Interviewer: What surface of the target does the binder cover?

Designer: A mostly helical patch, rich in methionines and aromatic residues, on mitochondrial succinate dehydrogenase assembly factor 1B from Dictyostelium discoideum. The 87-residue minibinder meets it with helices 1 and 3. All the structures and binding changes here are computed, not measured.

Interviewer: The target sequence is: MSSKIIKENKRLVLDLYKRCLYSAKRCPKYQNQMMMESYIKLKFRSNKEIHQKDFETIENLLKQGEEELKSMNDFHELRAKSKSGQDHESILNDCFDDDFNYIGSTPTVKK

The starting binder, our first parent sequence, is: MTTSEKIKVLAKNFKKVYNKFLAGGLNEGELKEEIRKAQELIETGEAIKRGAKMESHIIVLKYIILLLKWAKVLLQEELKKVIAASQ

Computed backbone of the complex, before any changes:
């Protein structure tokens, strides 16, 4: 029982790690990609310190990581919807411009 | 202020913190101040999100809050390095 759970948790952690890195690589701006990758690597490295039989902590961290990944991916999907292939502005510039070119896009709002 | 305007201000303030981190060279006091600012911005973002009605605004706010939390962690790690180097 315990050995099977430990093996499954290691698989889930590795899978989440790979999906988080893939999502980070979708950032158009390299510096933002680097920041996200640095955080992901730091978080997963520090989570290795957790005892492998501390199932409650591991499962809560997996849940938290899935929620964070969803936030990243939901934003990537919003950006893709707003930009349907024409503009290739960086995610930080696009998302944080005063004009909100991608974020909070309101079809009737003029620059 | 509308929710969209609040998001724009939050994003602008996040960019200030993020750009200072990228430029590097912050001393211990400067790092502590940017960490405090990042935490204040996280709290502001959560408050804006609690009042937000549009799904697109909620998606953007969750993302900005996530980036702020990540920036705070990276600043904290840099602070540890600066403190260690000053000893």
């Amino acid at each position: 029982m315990s050995s099977k759970i430990i093996k499954e948790n290691k698989r889930l952690v590795l899978d989440l790690y790979k999906r988080c890195l893939y999502s980070a690589k979708r950032c158009p701006k390299y510096q933002n990609q680097m920041m996200m990758e640095s955080y992901i690597k730091l978080k997963f490295r520090s989570n290795k310190e957790i005892h492998q039989k501390d199932f409650e902590t591991i499962e809560n961290l997996l849940k938290q990581g899935e929620e964070e990944l969803k936030s990243m991916n939901d934003f990537h999907e919003l950006r893709a919807k707003s930009k349907s292939g024409q503009d290739h502005e960086s995610i930080l510039n696009d998302c944080f411009d005063d004009d909100f070119n991608y974020i909070g896009s309101t079809p009737t709002v003029k620059k | 202020m509308t929710t969209s305007e609040k998001i724009k201000v939050l994003a602008k303030n996040f960019k200030k913190v993020y750009n200072k981190f990228l430029a590097g060279g912050l001393n211990e006091g400067e790092l502590k101040e940017e960490i405090r600012k990042a935490q204040e911005l996280i709290e502001t973002g959560e408050a804006i999100k609690r009042g937000a009605k549009m799904e697109s605004h909620i998606i953007v706010l969750k993302y900005i809050i996530l980036l702020l939390k990540w920036a705070k962690v990276l600043l904290q790690e840099e602070l540890k390095k600066v403190i260690a180097a000053s000893q």

The first round is S4→K, at a binder serine in helix 1 with no stable target contact. True or false: it costs some binding.

Designer: False; predicted binding is retained. The lysine forms a salt bridge with target D94, hydrogen-bonds to S90 and touches I91, apparently for no net gain. The parent sequence stays.

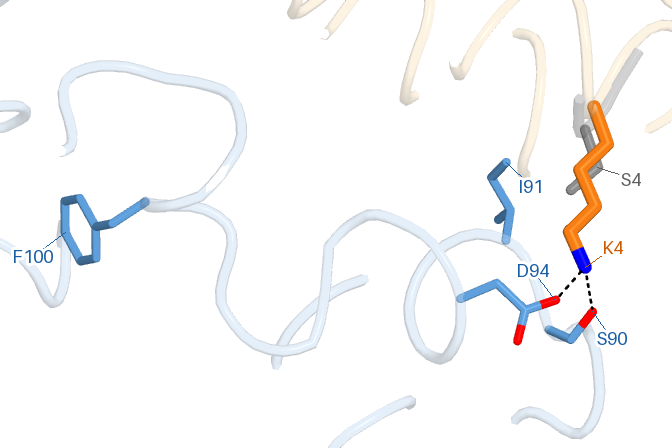
Binder S4→K near target S90, I91 and D94, with the old side chain gray, the new one orange and target residues blue. Dashes in these pictures mark polar contacts in a single prediction; the text goes by what most predictions agree on, which may be fewer bonds.

Interviewer: Binder Y63, in helix 3, rests against target M36, M72 and F75. What is the expected effect of Y63→F?

Designer: It is expected to diminish binding, so tyrosine stays. The binder shifts, and phenylalanine keeps target M36 but trades M72 and F75 for F96 and F100. Only a hydroxyl is removed, so that group may help position the ring, though no hydrogen-bond partner is evident.

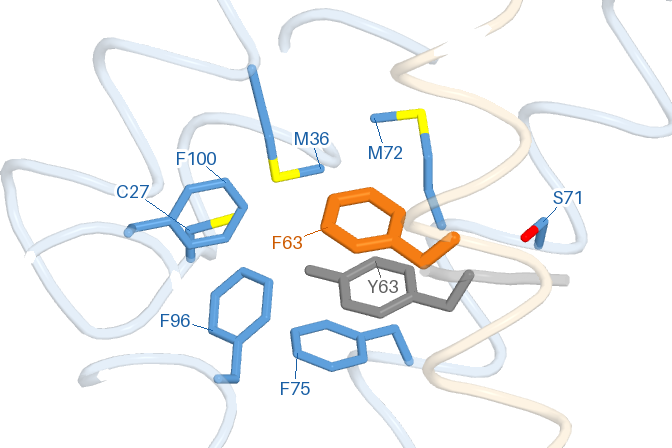
Binder Y63→F with target M36, M72, F75, F96 and F100.

Interviewer: Binder K8, in helix 1, has no consistent partner. Does K8→M weaken or strengthen the association?

Designer: Neither, by prediction. Methionine reaches target I91, D94 and P107, but these contacts seem to add little, and the mutation is left behind.

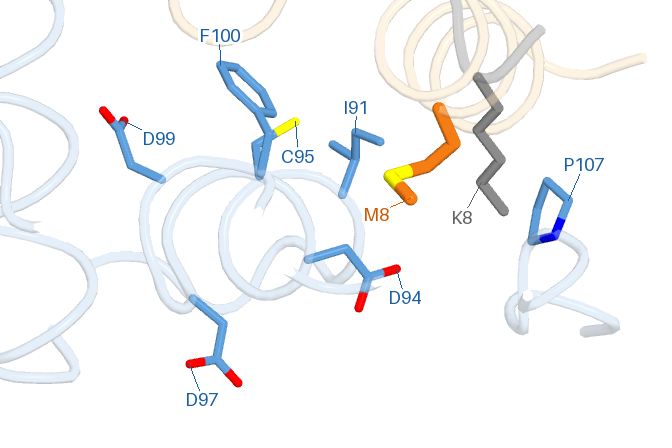
Binder K8→M with target I91, D94 and P107.

Interviewer: Binder K12, one turn along, also lacks a lasting contact. True or false: K12→H costs binding.

Designer: False; modelled binding holds, and the parent sequence is unchanged. The binder repositions, but histidine finds no stable partner either, which may explain the tolerance.

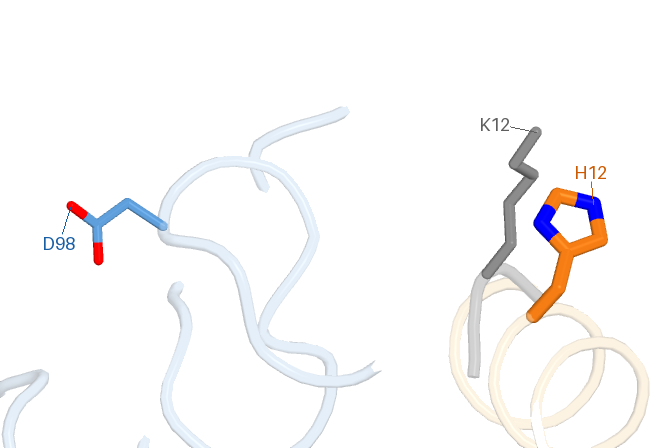
Binder K12→H near target D98.

Interviewer: Binder W70, in helix 3, lies against target M36, Y39 and M72. What should we expect from W70→S?

Designer: It is expected to enhance binding, and it enters the parent sequence. Serine touches target M35 and Y39, and the binder resettles: its F14 reaches target M35, while its Y63 gains target C27 and loses M72. The bulky, rigid indole may have been keeping the helices from a better fit.

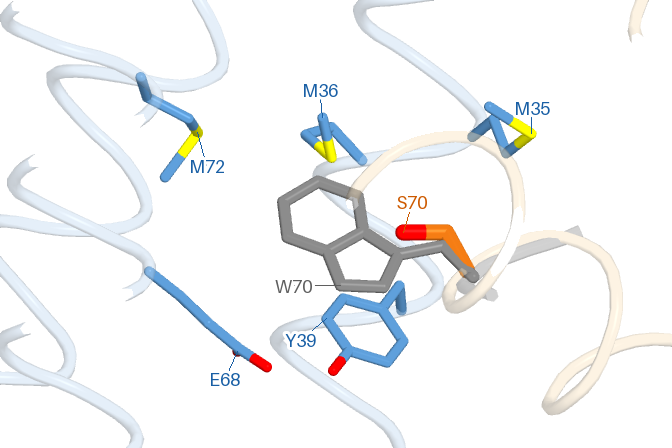
Binder W70→S with target M35, M36, Y39 and M72.

Interviewer: In this parent sequence, I64 in helix 3 has no firm contact. Does I64→M weaken or strengthen the association?

Designer: It does neither in the model, so isoleucine remains. The longer, flexible methionine reaches target C95 and F96, while binder S70 loses target M35, perhaps an even trade.

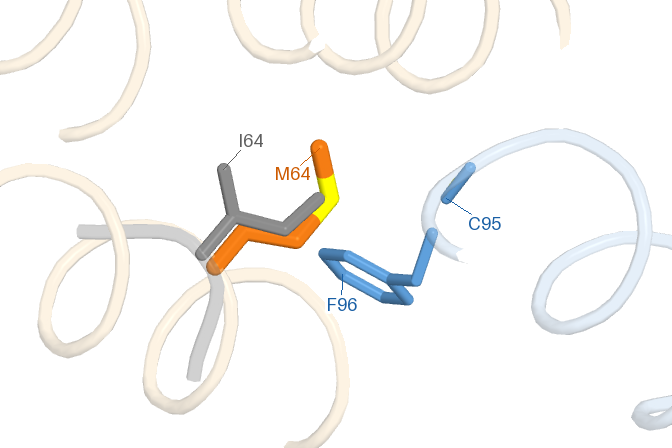
Binder I64→M with target C95 and F96.

Interviewer: Binder K8 now just grazes target S90. True or false: K8→A gives up some binding.

Designer: False; computed binding is about the same. Alanine only brushes target D94, suggesting that a long side chain contributes little here. The parent sequence keeps lysine.

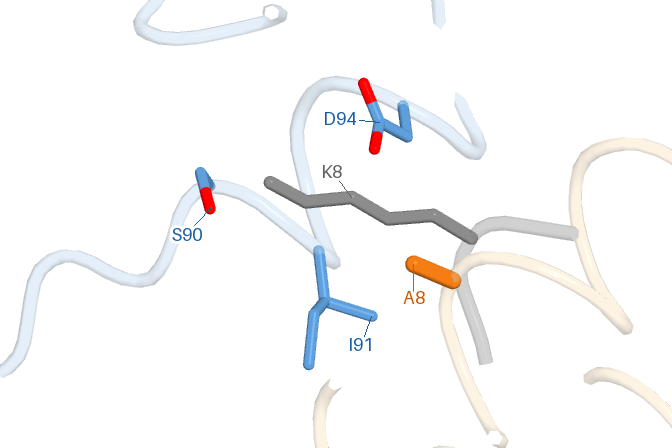
Binder K8→A near target S90, I91 and D94.

Interviewer: Binder K15, in helix 1, contacts target F96, D99 and F100. In short, what is the expected effect of K15→Q?

Designer: Stronger predicted binding, and the mutation is carried forward. Glutamine keeps target F96 and hydrogen-bonds to the backbone of D97. A neutral amide may sit more comfortably than a charge beside this aromatic surface while still satisfying a backbone group.

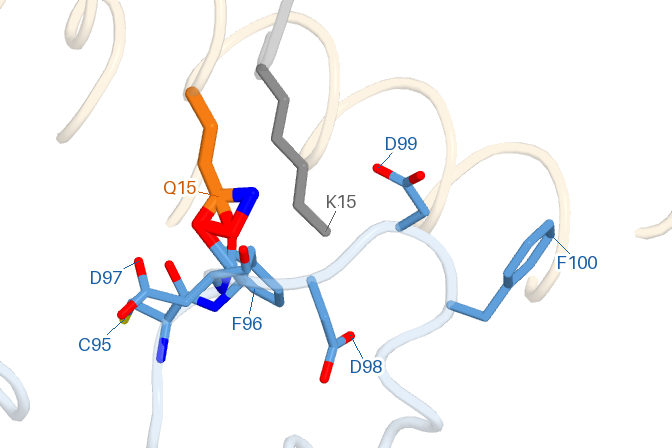
Binder K15→Q with target F96, D97, D99 and F100.

Interviewer: Next door, binder F14 leans on target M35. Does F14→Q weaken or strengthen the association?

Designer: It is predicted to strengthen it, and joins the parent sequence. Glutamine itself only skims target N32. However, binder Y18 gains target N32, and binder F21 and L22 take up target M35 as binder L67 and S70 release it. Removing the ring plausibly lets the later turns of helix 1 close around that methionine.

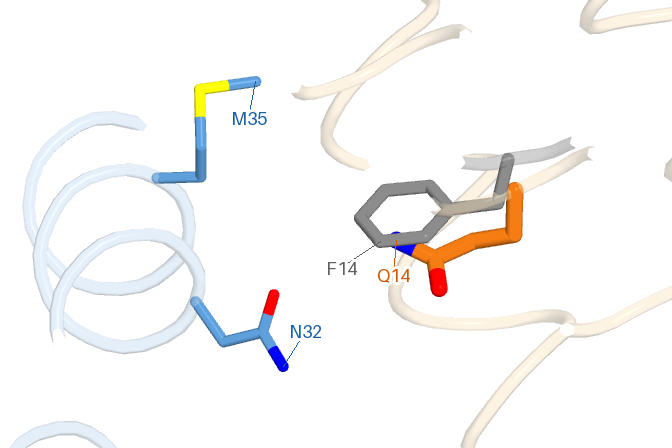
Binder F14→Q with target N32 and M35.

Interviewer: Binder F21 now touches target M35. True or false: F21→V costs binding.

Designer: False; binding is predicted to hold, and the parent sequence stands. Valine still meets target M35, although the binder shifts. A smaller hydrophobic side chain seems sufficient.

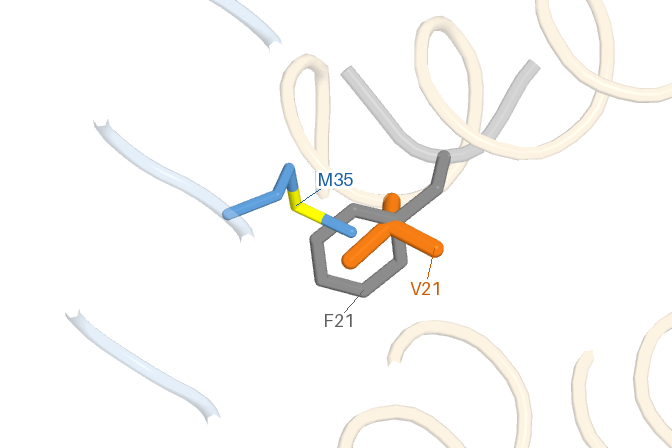
Binder F21→V with target M35.

Interviewer: This round tries K8→Y, with the binder's lysine again lacking a regular partner. What is the expected effect?

Designer: Essentially none is expected, so it is not adopted. Tyrosine lies against target D94 and C95. With methionine and alanine also neutral, this position probably matters little.

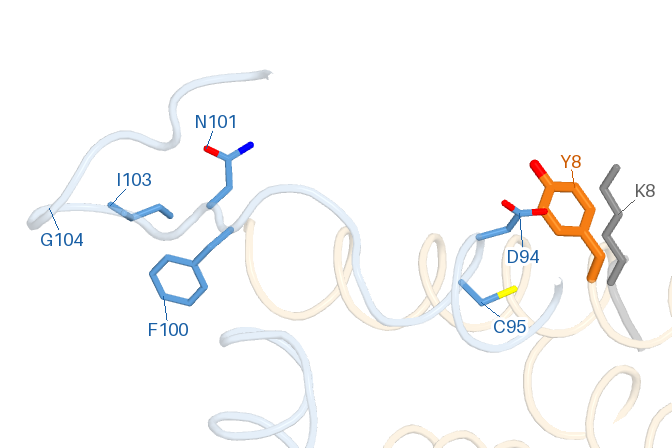
Binder K8→Y with target D94 and C95.

Interviewer: Binder I59, in helix 3, sits against target D74, F75 and L78. Does I59→K weaken or strengthen the association?

Designer: Neither, as computed, and isoleucine stays. Lysine keeps target D74 and L78 but loses F75. Its hydrocarbon stem may replace enough of the packing; no salt bridge to D74 appears.

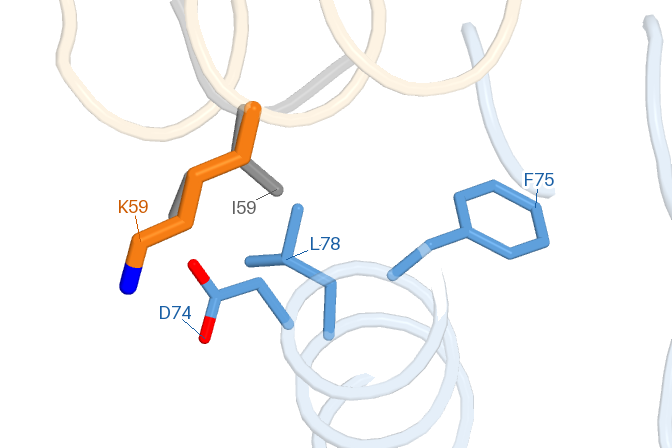
Binder I59→K with target D74, F75 and L78.

Interviewer: Binder L66, in the same helix, contacts target M36, E68 and M72. True or false: L66→Y sacrifices binding.

Designer: False; predicted binding is retained. Tyrosine keeps those partners and adds target Y39, while binder I59 loses target F75. There seems to be room for a ring but no reward, so leucine remains.

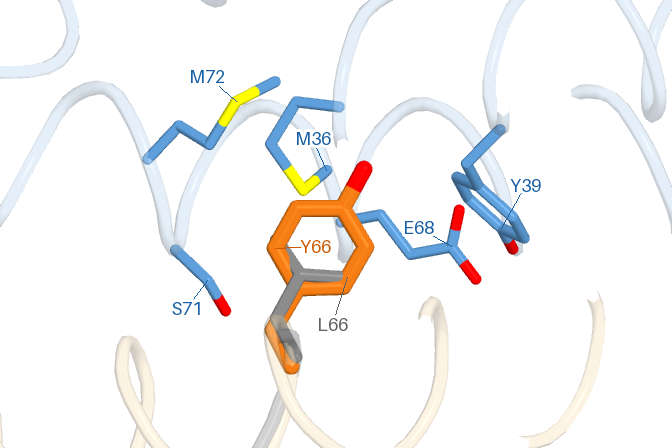
Binder L66→Y with target M36, Y39, E68 and M72.

Interviewer: Binder H57, also in helix 3, makes no persistent contact. What should H57→L do to binding?

Designer: It is expected to have no real effect, leaving the parent sequence as it is. Leucine finds target I91, but binder Y63 loses target M72, which may cancel any benefit.

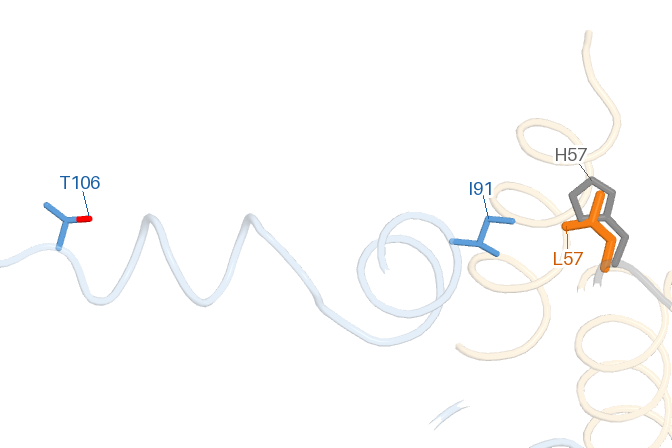
Binder H57→L with target I91 and T106.

Interviewer: Binder S70 now touches just target Y39. Does S70→M weaken or strengthen the association?

Designer: Neither, in the prediction, so serine stays. Methionine contacts target M36 and Y39, while binder L66 loses target M36 and M72. Since a long, flexible side chain is tolerated, tryptophan's drawback may be its broad, rigid shape, although that comparison involves an earlier parent sequence.

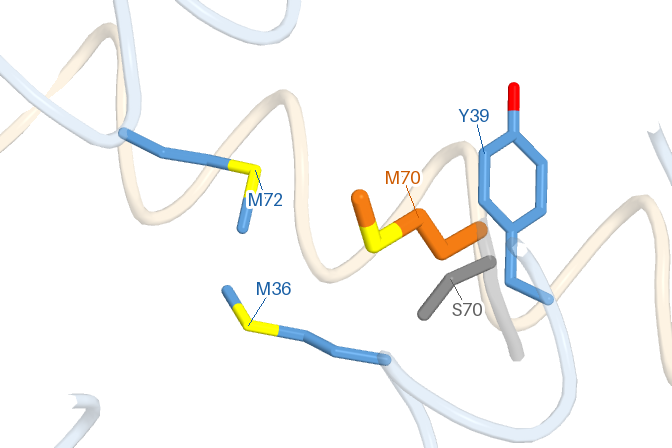
Binder S70→M with target M36, Y39 and M72.

Interviewer: Which design is best overall?

Designer: The one carrying F14→Q/K15→Q/W70→S, predicted to bind far better than the start, with a confidently modelled interface. Its sequence is: MTTSEKIKVLAKNQQKVYNKFLAGGLNEGELKEEIRKAQELIETGEAIKRGAKMESHIIVLKYIILLLKSAKVLLQEELKKVIAASQ

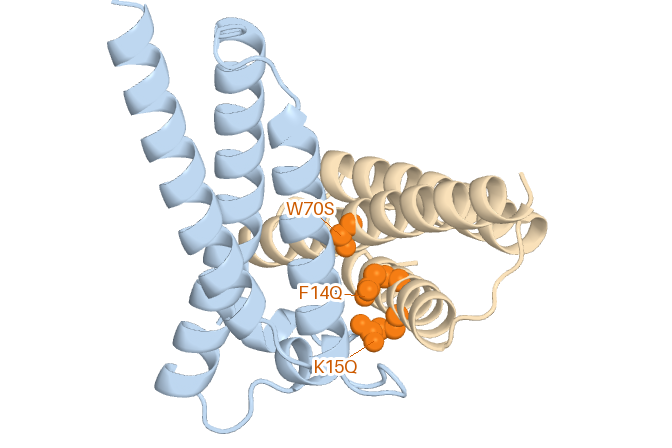
The final complex, with the target pale blue, the binder pale orange and the F14→Q/K15→Q/W70→S side chains as orange spheres.

Interviewer: What does this target want from a binder?

Designer: The predictions favor a largely hydrophobic face on helix 3. Binder Y63 sits among target C27, M72, F75 and F96, and does better as tyrosine than as phenylalanine. Binder L66 and L67 cover target M36, binder V73 and L74 meet target Y39, and binder I59 lies against target F75 and L78. Position 59 also accepts lysine, and 66 accepts tyrosine. Position 70 suits serine or flexible methionine.

On helix 1, the predictions favor binder Y18, F21 and L22 gathered around target M35, with valine sufficient at 21. Neutral, polar glutamine is preferred at 14 and 15, and in the final model binder Q15 hydrogen-bonds to target N32, so its partner varies between models.

They argue against tryptophan at binder position 70, phenylalanine at 14 or 63, and lysine at 15. Extra contacts from positions 4, 8, 57 and 64 bring no clear predicted gain. What seems to count is choosing side chains that let both helices settle against the target's methionine-rich patch.